Interviewer: The target is a YpoC-like domain-containing protein: MNQEELKESVRQTLELWSEQKPNLEKAYAVRDESRMLLLKPAIEQLERLIRQSGTEEHPHTNRIQYVLEPYNYTERIEFIKLQNTSHYALVQLTMLYDEVKKKAARLRVQR

The starting minibinder is: DKEKLIKEFAKELKKEAKKFGPKSPEYGKIMSYIFELESKAQEEGMSEEEIKAKFDKVMKKVEKIVKAHQ

Computed backbone of the complex, before any changes:
């Protein structure tokens, strides 16, 4: 995926997230029985965006990771799925979206 | 290096989390503290001294959670 396509995918994903977030916050605050059903699409679209970003070598660890990969991504995503009835899952997912947004804002647009 | 230090602190805090079931509220709360510490340390460019100070504060909060369930 080229950088322009990735930036558009980021924009679309964050737009969906901005619509989903208030519904998720409401559902988790009242412990709505369907909250996990609302969480699942938000997890999947973030995972899709991160996968679509492609891979690079991490500057400090030399490990291969996704371009938009948040710190400790694999463990945090597993935590969100494991703790999906808990408001801590929503807090953590929110943090992951914020980190991806920041990483995406640092994607080069210069010529 | 700072990433090794953060990893070692997280490992110690995870030992406390593992005293609870992985679906329990206590596990969720402790792991949430760990992830917040890791995220802040990476994002804010903290010194090793600042990381240690925050680790100590988080460990005290975790110890209270563990003590409340003894």
């Amino acid at each position: 995926m080229n950088q322009e396509e990735l930036k558009e995918s980021v924009r679309q994903t964050l737009e969906l997230w901005s619509e989903q977030k208030p519904n998720l916050e409401k559902a988790y605050a009242v412990r709505d029985e369907s909250r996990m059903l609302l969480l699942k699409p938000a997890i999947e679209q973030l995972e899709r965006l991160i996968r679509q970003s492609g891979t690079e070598e991490h500057p400090h660890t030399n490990r291969i990771q996704y371009v938009l990969e948040p710190y400790n991504y694999t463990e945090r995503i597993e935590f969100i799925k494991l703790q999906n009835t808990s408001h801590y899952a929503l807090v953590q997912l929110t943090m992951l979206y914020d980190e991806v947004k920041k990483k995406a804002a640092r994607l080069r647009v210069q010529r | 290096d700072k990433e090794k230090l953060i990893k070692e602190f997280a490992k110690e805090l995870k030992k406390e989390a593992k005293k609870f079931g992985p679906k329990s509220p206590e596990y969720g709360k402790i792991m949430s503290y760990i992830f917040e510490l890791e995220s802040k340390a990476q994002e804010e460019g903290m010194s090793e001294e600042e990381i240690k100070a925050k680790f100590d504060k988080v460990m005290k909060k975790v110890e209270k959670i563990v003590k409340a369930h003894q």

Designer: Every structure and change in binding described here is predicted, not measured.

Interviewer: Is F35S expected to increase the binder's affinity for the target?

Designer: No, a large decrease is expected. F35, on the binder's second helix, rests against target E75, R76, F79 and Q92. With serine, no reliable binding pose emerges, probably because so small a side chain leaves that pocket empty. The starting design remains our baseline.

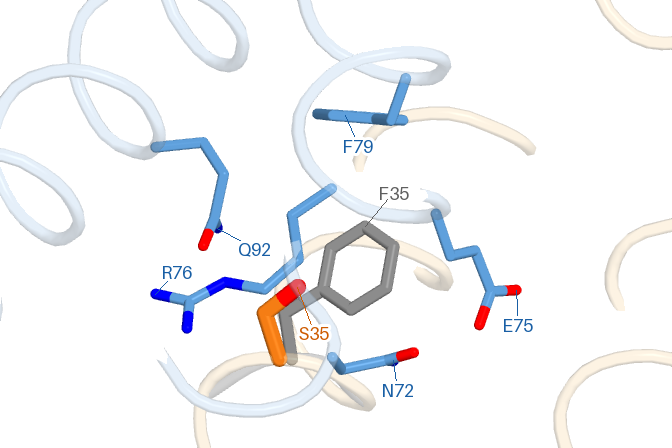
F35S laid onto the baseline pose, with the old side chain gray, the new one orange, and target N72, E75, R76, F79 and Q92 blue. Each close-up shows one of several predicted models, with close polar atoms joined by dashes; only those that persist from model to model count as bonds in the text.

Interviewer: Is the interaction likely to be reinforced by S24Q+F35Q?

Designer: No, likely severely undermined. In the baseline, binder loop residue S24 hydrogen-bonds through its backbone to target Q83. The variant cannot be placed with confidence. Losing the F35 ring is my suspect, though this trial doesn't separate the replacements.

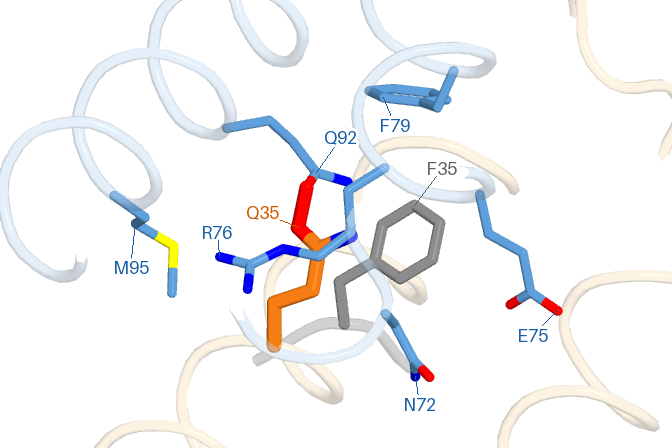
F35Q among target E75, R76, F79, Q92 and M95.

Interviewer: Is it true, as my colleague thinks, that Y27F+G28Y+E43Q binds more poorly than the baseline?

Designer: Yes, far more poorly in the prediction. On the binder's second helix, Y27 and G28 graze target F79 and Q83, while E43 forms a salt bridge with target K102. No dependable pose remains. Tyrosine may crowd a space that glycine fits, but any of the three could contribute.

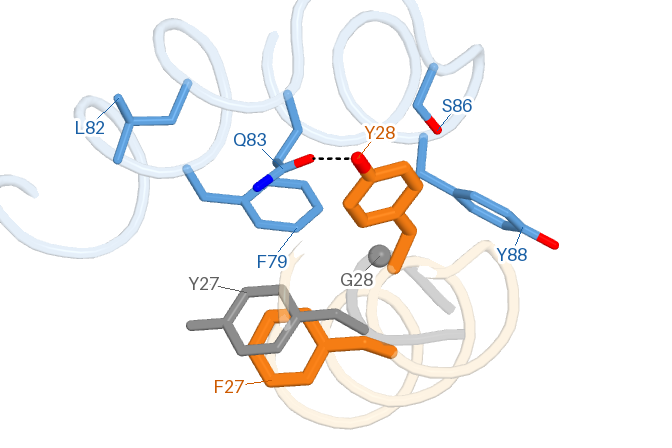
G28Y and Y27F beside target F79, Q83 and Y88.

Interviewer: Is it correct to say that E3I+Y27H+E43Q outperforms the baseline?

Designer: No, it is predicted to underperform. Position 3, on the binder's first helix, loses its faint contact with target Y71, and H27 brushes only target Q83. Q43 trades the salt bridge for a hydrogen bond and packing with target E99, which may not repay those losses.

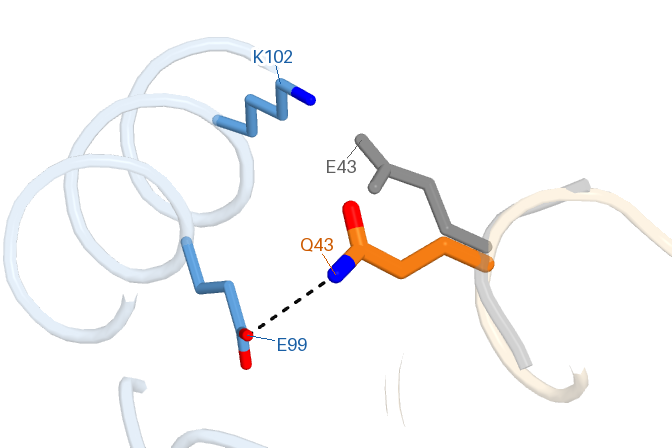
E43Q with target E99 and K102.

Interviewer: Should we expect E3N+K14H to increase affinity?

Designer: No, expect a large decrease. Both first-helix positions lose steady contact. Binder E3 only skims target Y71, whereas K14 forms a salt bridge with target E75, so I suspect K14H matters more. Histidine is shorter than lysine and mostly uncharged.

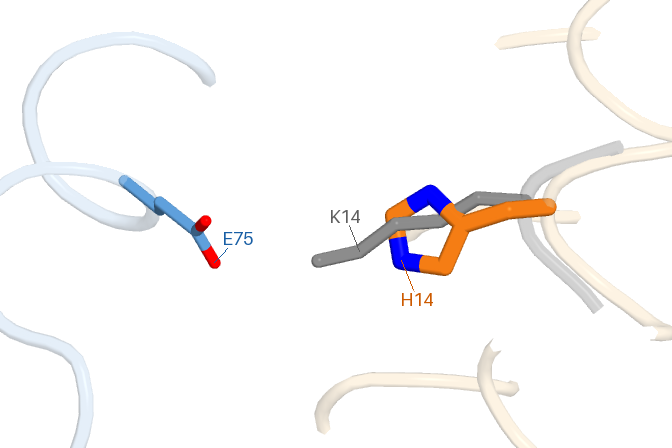
K14H with target E75.

Interviewer: Is I6M+K29I+M31K likely to reinforce the interaction?

Designer: No, it likely weakens it greatly. In the baseline, binder I6 grazes target Y71, while K29 and M31 on the second helix lie against target Y88 and F79 respectively. The variant's placement is uncertain. Burying lysine's charge against F79 could be costly, although M31K isn't isolated.

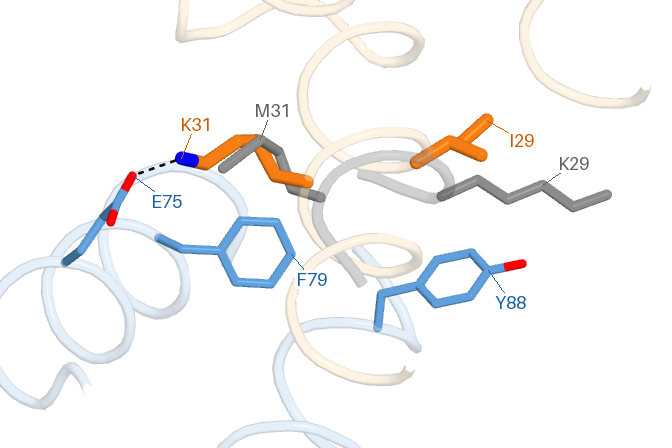
M31K and K29I with target E75, F79 and Y88.

Interviewer: My colleague thinks F35Q alone binds more poorly than the baseline. What is your opinion?

Designer: The prediction agrees, by a wide margin. No convincing pose appears even with binder S24 intact, so this replacement suffices to do the damage. Glutamine reaches farther than serine, but its polar amide is presumably a poor substitute for a broad nonpolar ring beside target F79.

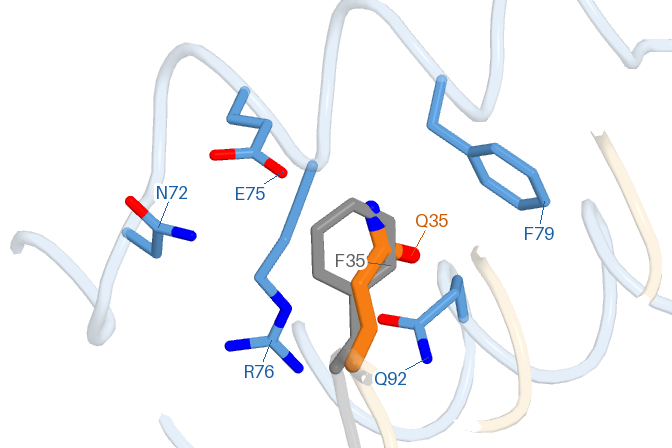
F35Q with target N72, E75, R76, F79 and Q92.

Interviewer: Would it be correct to say F35H outperforms the baseline?

Designer: No, its computed binding is far weaker. Histidine keeps an aromatic ring, yet gives no trustworthy pose. It is smaller and more polar than phenylalanine, suggesting that the pocket needs nonpolar bulk and that flatness alone won't do.

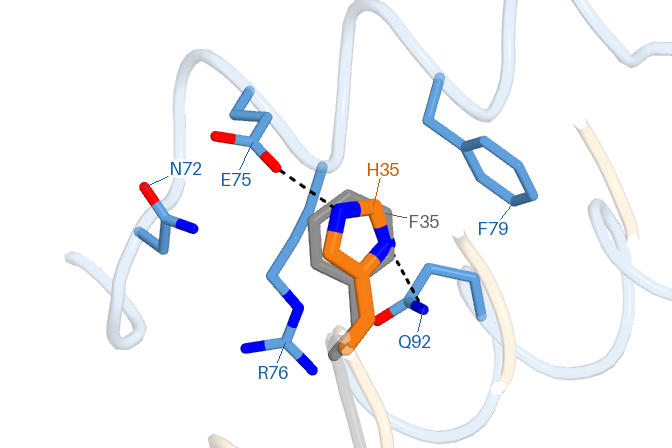
F35H amid target E75, R76, F79 and Q92.

Interviewer: Is E3Q+E43M expected to raise affinity?

Designer: No, a decrease is expected. Binder Q3 loses the light touch on target Y71. M43 still lies against target K102 but cannot pair with its charge. Either loss could matter.

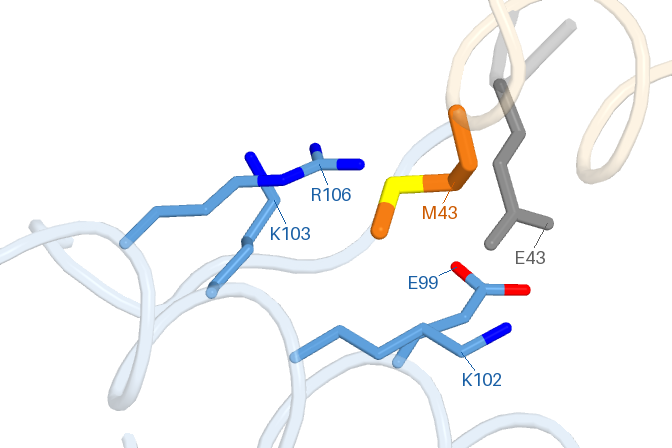
E43M with target E99, K102, K103 and R106.

Interviewer: Is the interaction likely to be strengthened by E3H+F35D?

Designer: No, likely badly undermined. There is no reliable pose from which to read new contacts. Aspartate removes the binder's ring and would put a negative charge near target E75. That fits the other position 35 results, though E3H may contribute.

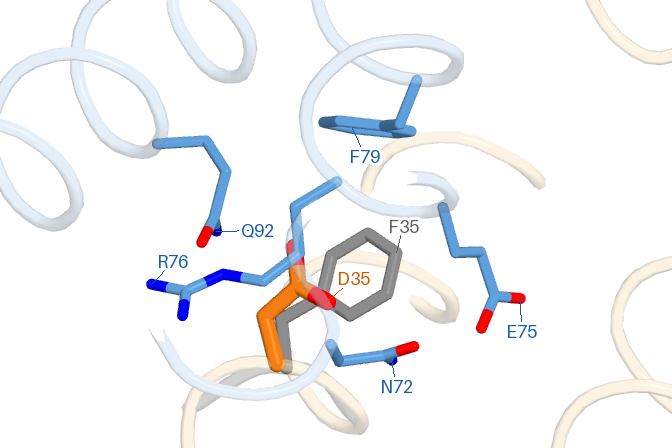
F35D laid onto the baseline pose, with target E75, R76, F79 and Q92.

Interviewer: Is my colleague right that E36V+Q42M binds more poorly than the baseline?

Designer: No, it is predicted to bind more strongly. On the binder's second helix, E36 hardly reaches target M95, whereas V36 settles against it. M42 keeps glutamine's contact with target Y71. Nonpolar side chains plausibly suit both surfaces better, but I can't divide the credit. Both replacements enter the baseline.

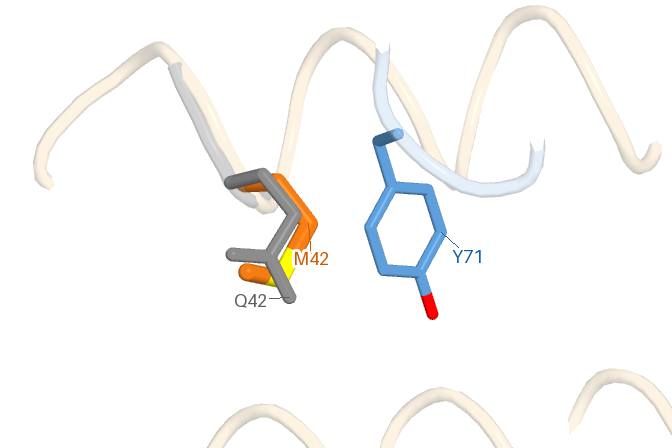
Q42M beside target Y71.

Interviewer: Is it correct that E38D outperforms this baseline?

Designer: No, it is modelled to underperform. E38, on the binder's second helix, leans on target Y71 and hydrogen-bonds to target N72. Aspartate keeps the bond but loses the packing, and binder E3 also loses contact with Y71. Since the charge is unchanged, glutamate's extra carbon seems to matter. E38 stays.

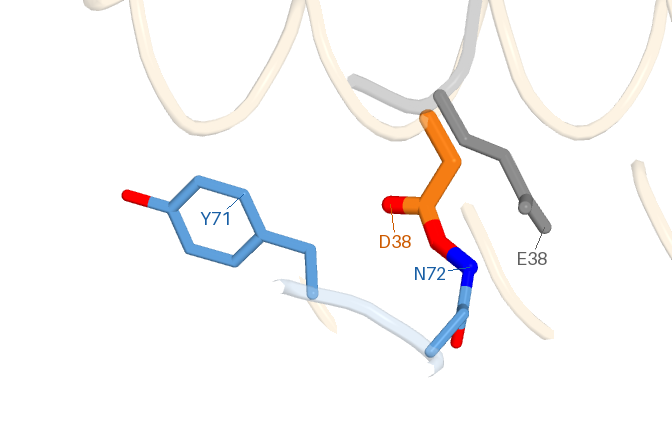
E38D with target Y71 and N72.

Interviewer: Is P25E expected to increase affinity?

Designer: Yes, an increase is expected. P25, at the start of the binder's second helix, has no steady target contact, while glutamate just reaches target Y88. Binder E3 loses its contact with target Y71. These small shifts don't explain the gain. P25E joins the baseline.

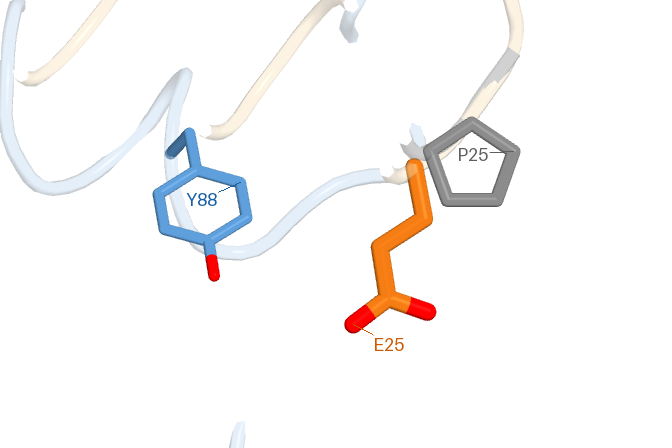
P25E near target Y88.

Interviewer: Is K29E likely to reinforce the interaction?

Designer: No, it likely leaves it as is. Both side chains lie against target Y88, suggesting that this contact uses their carbon stems more than their charged tips. The baseline keeps K29.

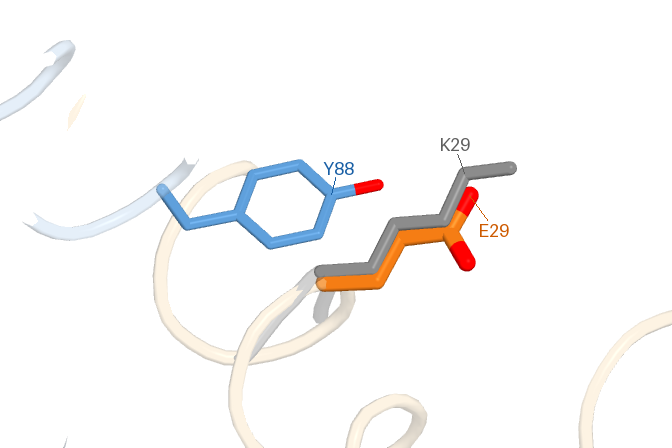
K29E beside target Y88.

Interviewer: My colleague thinks K29E+E38Q+K60A binds more poorly than the baseline. Do you agree?

Designer: No, predicted binding is comparable. Binder E29 still meets target Y88, and Q38 preserves the contacts with target Y71 and N72, consistent with length mattering more than charge. Position 60, on the binder's third helix, has no steady target contact either way. Binder E25 gains a salt bridge to target R31 without net benefit, and nothing is carried forward.

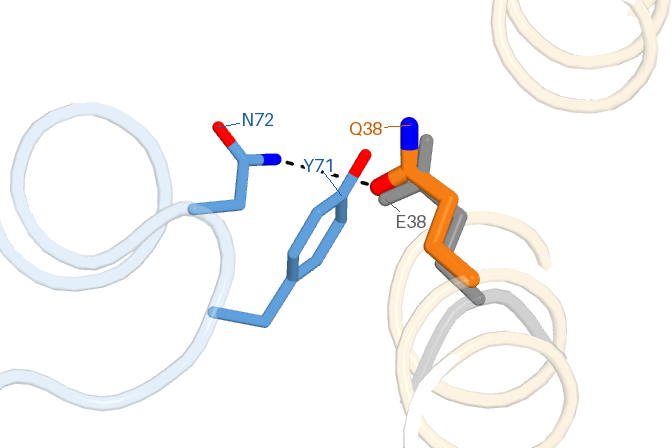
E38Q with target Y71 and N72.

Interviewer: Is it correct to say that I6L+S32N+K52R outperforms the baseline?

Designer: Correct, it is predicted to bind better, and all three are kept. Binder L6 now brushes target Y71. N32, on the second helix, rests on target Y88 and hydrogen-bonds to target Q92, as serine does in the baseline. Position 52, on the third helix, remains without steady target contact.

Elsewhere, binder E3 regains contact with target Y71, and E25 hydrogen-bonds to target Y88. Binder E43 gives up its salt bridge with target K102 and sits against target E99. A subtle adjustment of the fit may explain the gain, but no single replacement can claim it.

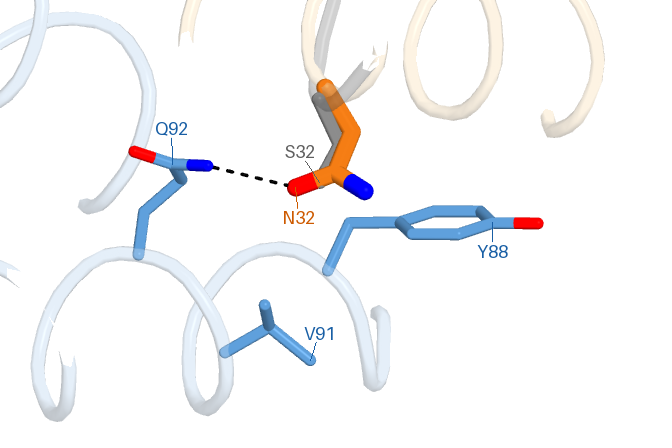
S32N with target Y88, V91 and Q92.

Interviewer: On this baseline, is K29E expected to increase affinity?

Designer: No change is expected. The contact with target Y88 again survives the charge reversal, so the position appears tolerant in both settings. K29 stays.

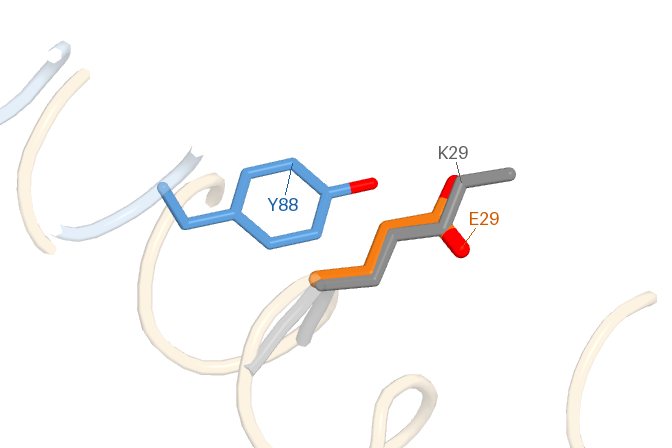
K29E with target Y88.

Interviewer: Is the interaction likely to be reinforced by F35M+V36H?

Designer: No, likely undermined. Binder M35 keeps phenylalanine's partners, H36 still meets target M95, and binder E43 loses its packing against target E99. Methionine may be nonpolar enough to hold the pose while filling the pocket less well, or histidine may suit M95 less than valine does. Neither is kept.

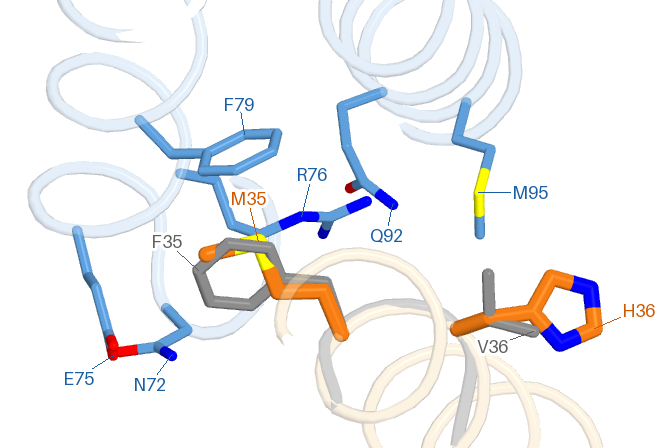
F35M and V36H with target E75, R76, F79, Q92 and M95.

Interviewer: Which design is best overall?

Designer: The one carrying I6L+P25E+S32N+E36V+Q42M+K52R, predicted to bind far better than the start, with a confidently modelled interface: DKEKLLKEFAKELKKEAKKFGPKSEEYGKIMNYIFVLESKAMEEGMSEEEIRAKFDKVMKKVEKIVKAHQ

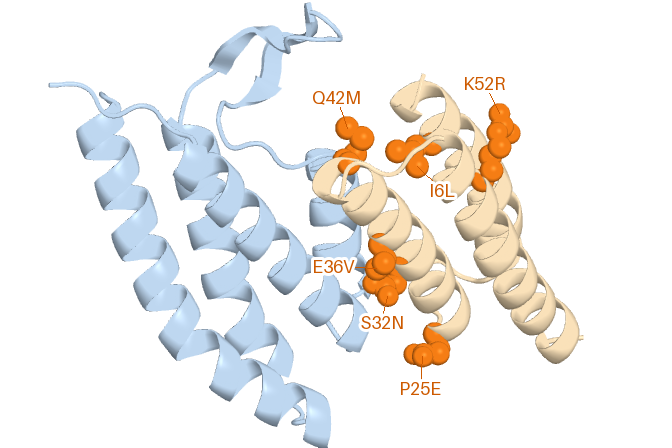
The final complex, with the target pale blue, the binder pale orange, and side chains that differ from the start as orange spheres.

Interviewer: What does this target want from a binder?

Designer: The predictions favor an interface carried by the binder's second helix, with phenylalanine at 35 against target E75, R76, F79 and Q92. Around it, they favor nonpolar side chains: binder M31 on target F79, V36 on target M95 and M42 on target Y71, though that evidence comes from combined replacements. Position 38 appears to need glutamate's or glutamine's length to engage both target Y71 and N72.

The favored design also pairs binder K14 with target E75 and makes hydrogen bonds from E25 to target Y88, N32 to target Q92, S39 to target E99, and the loop backbone to target Q83. Binder position 29 accepts either lysine or glutamate. E43 is retained, although its salt bridge appears dispensable.

The predictions argue most clearly against small or polar residues at 35 and against shortening 38. With less certainty, they discourage charge at 31 or 35, bulk at 28, and losing the positive charge at 14.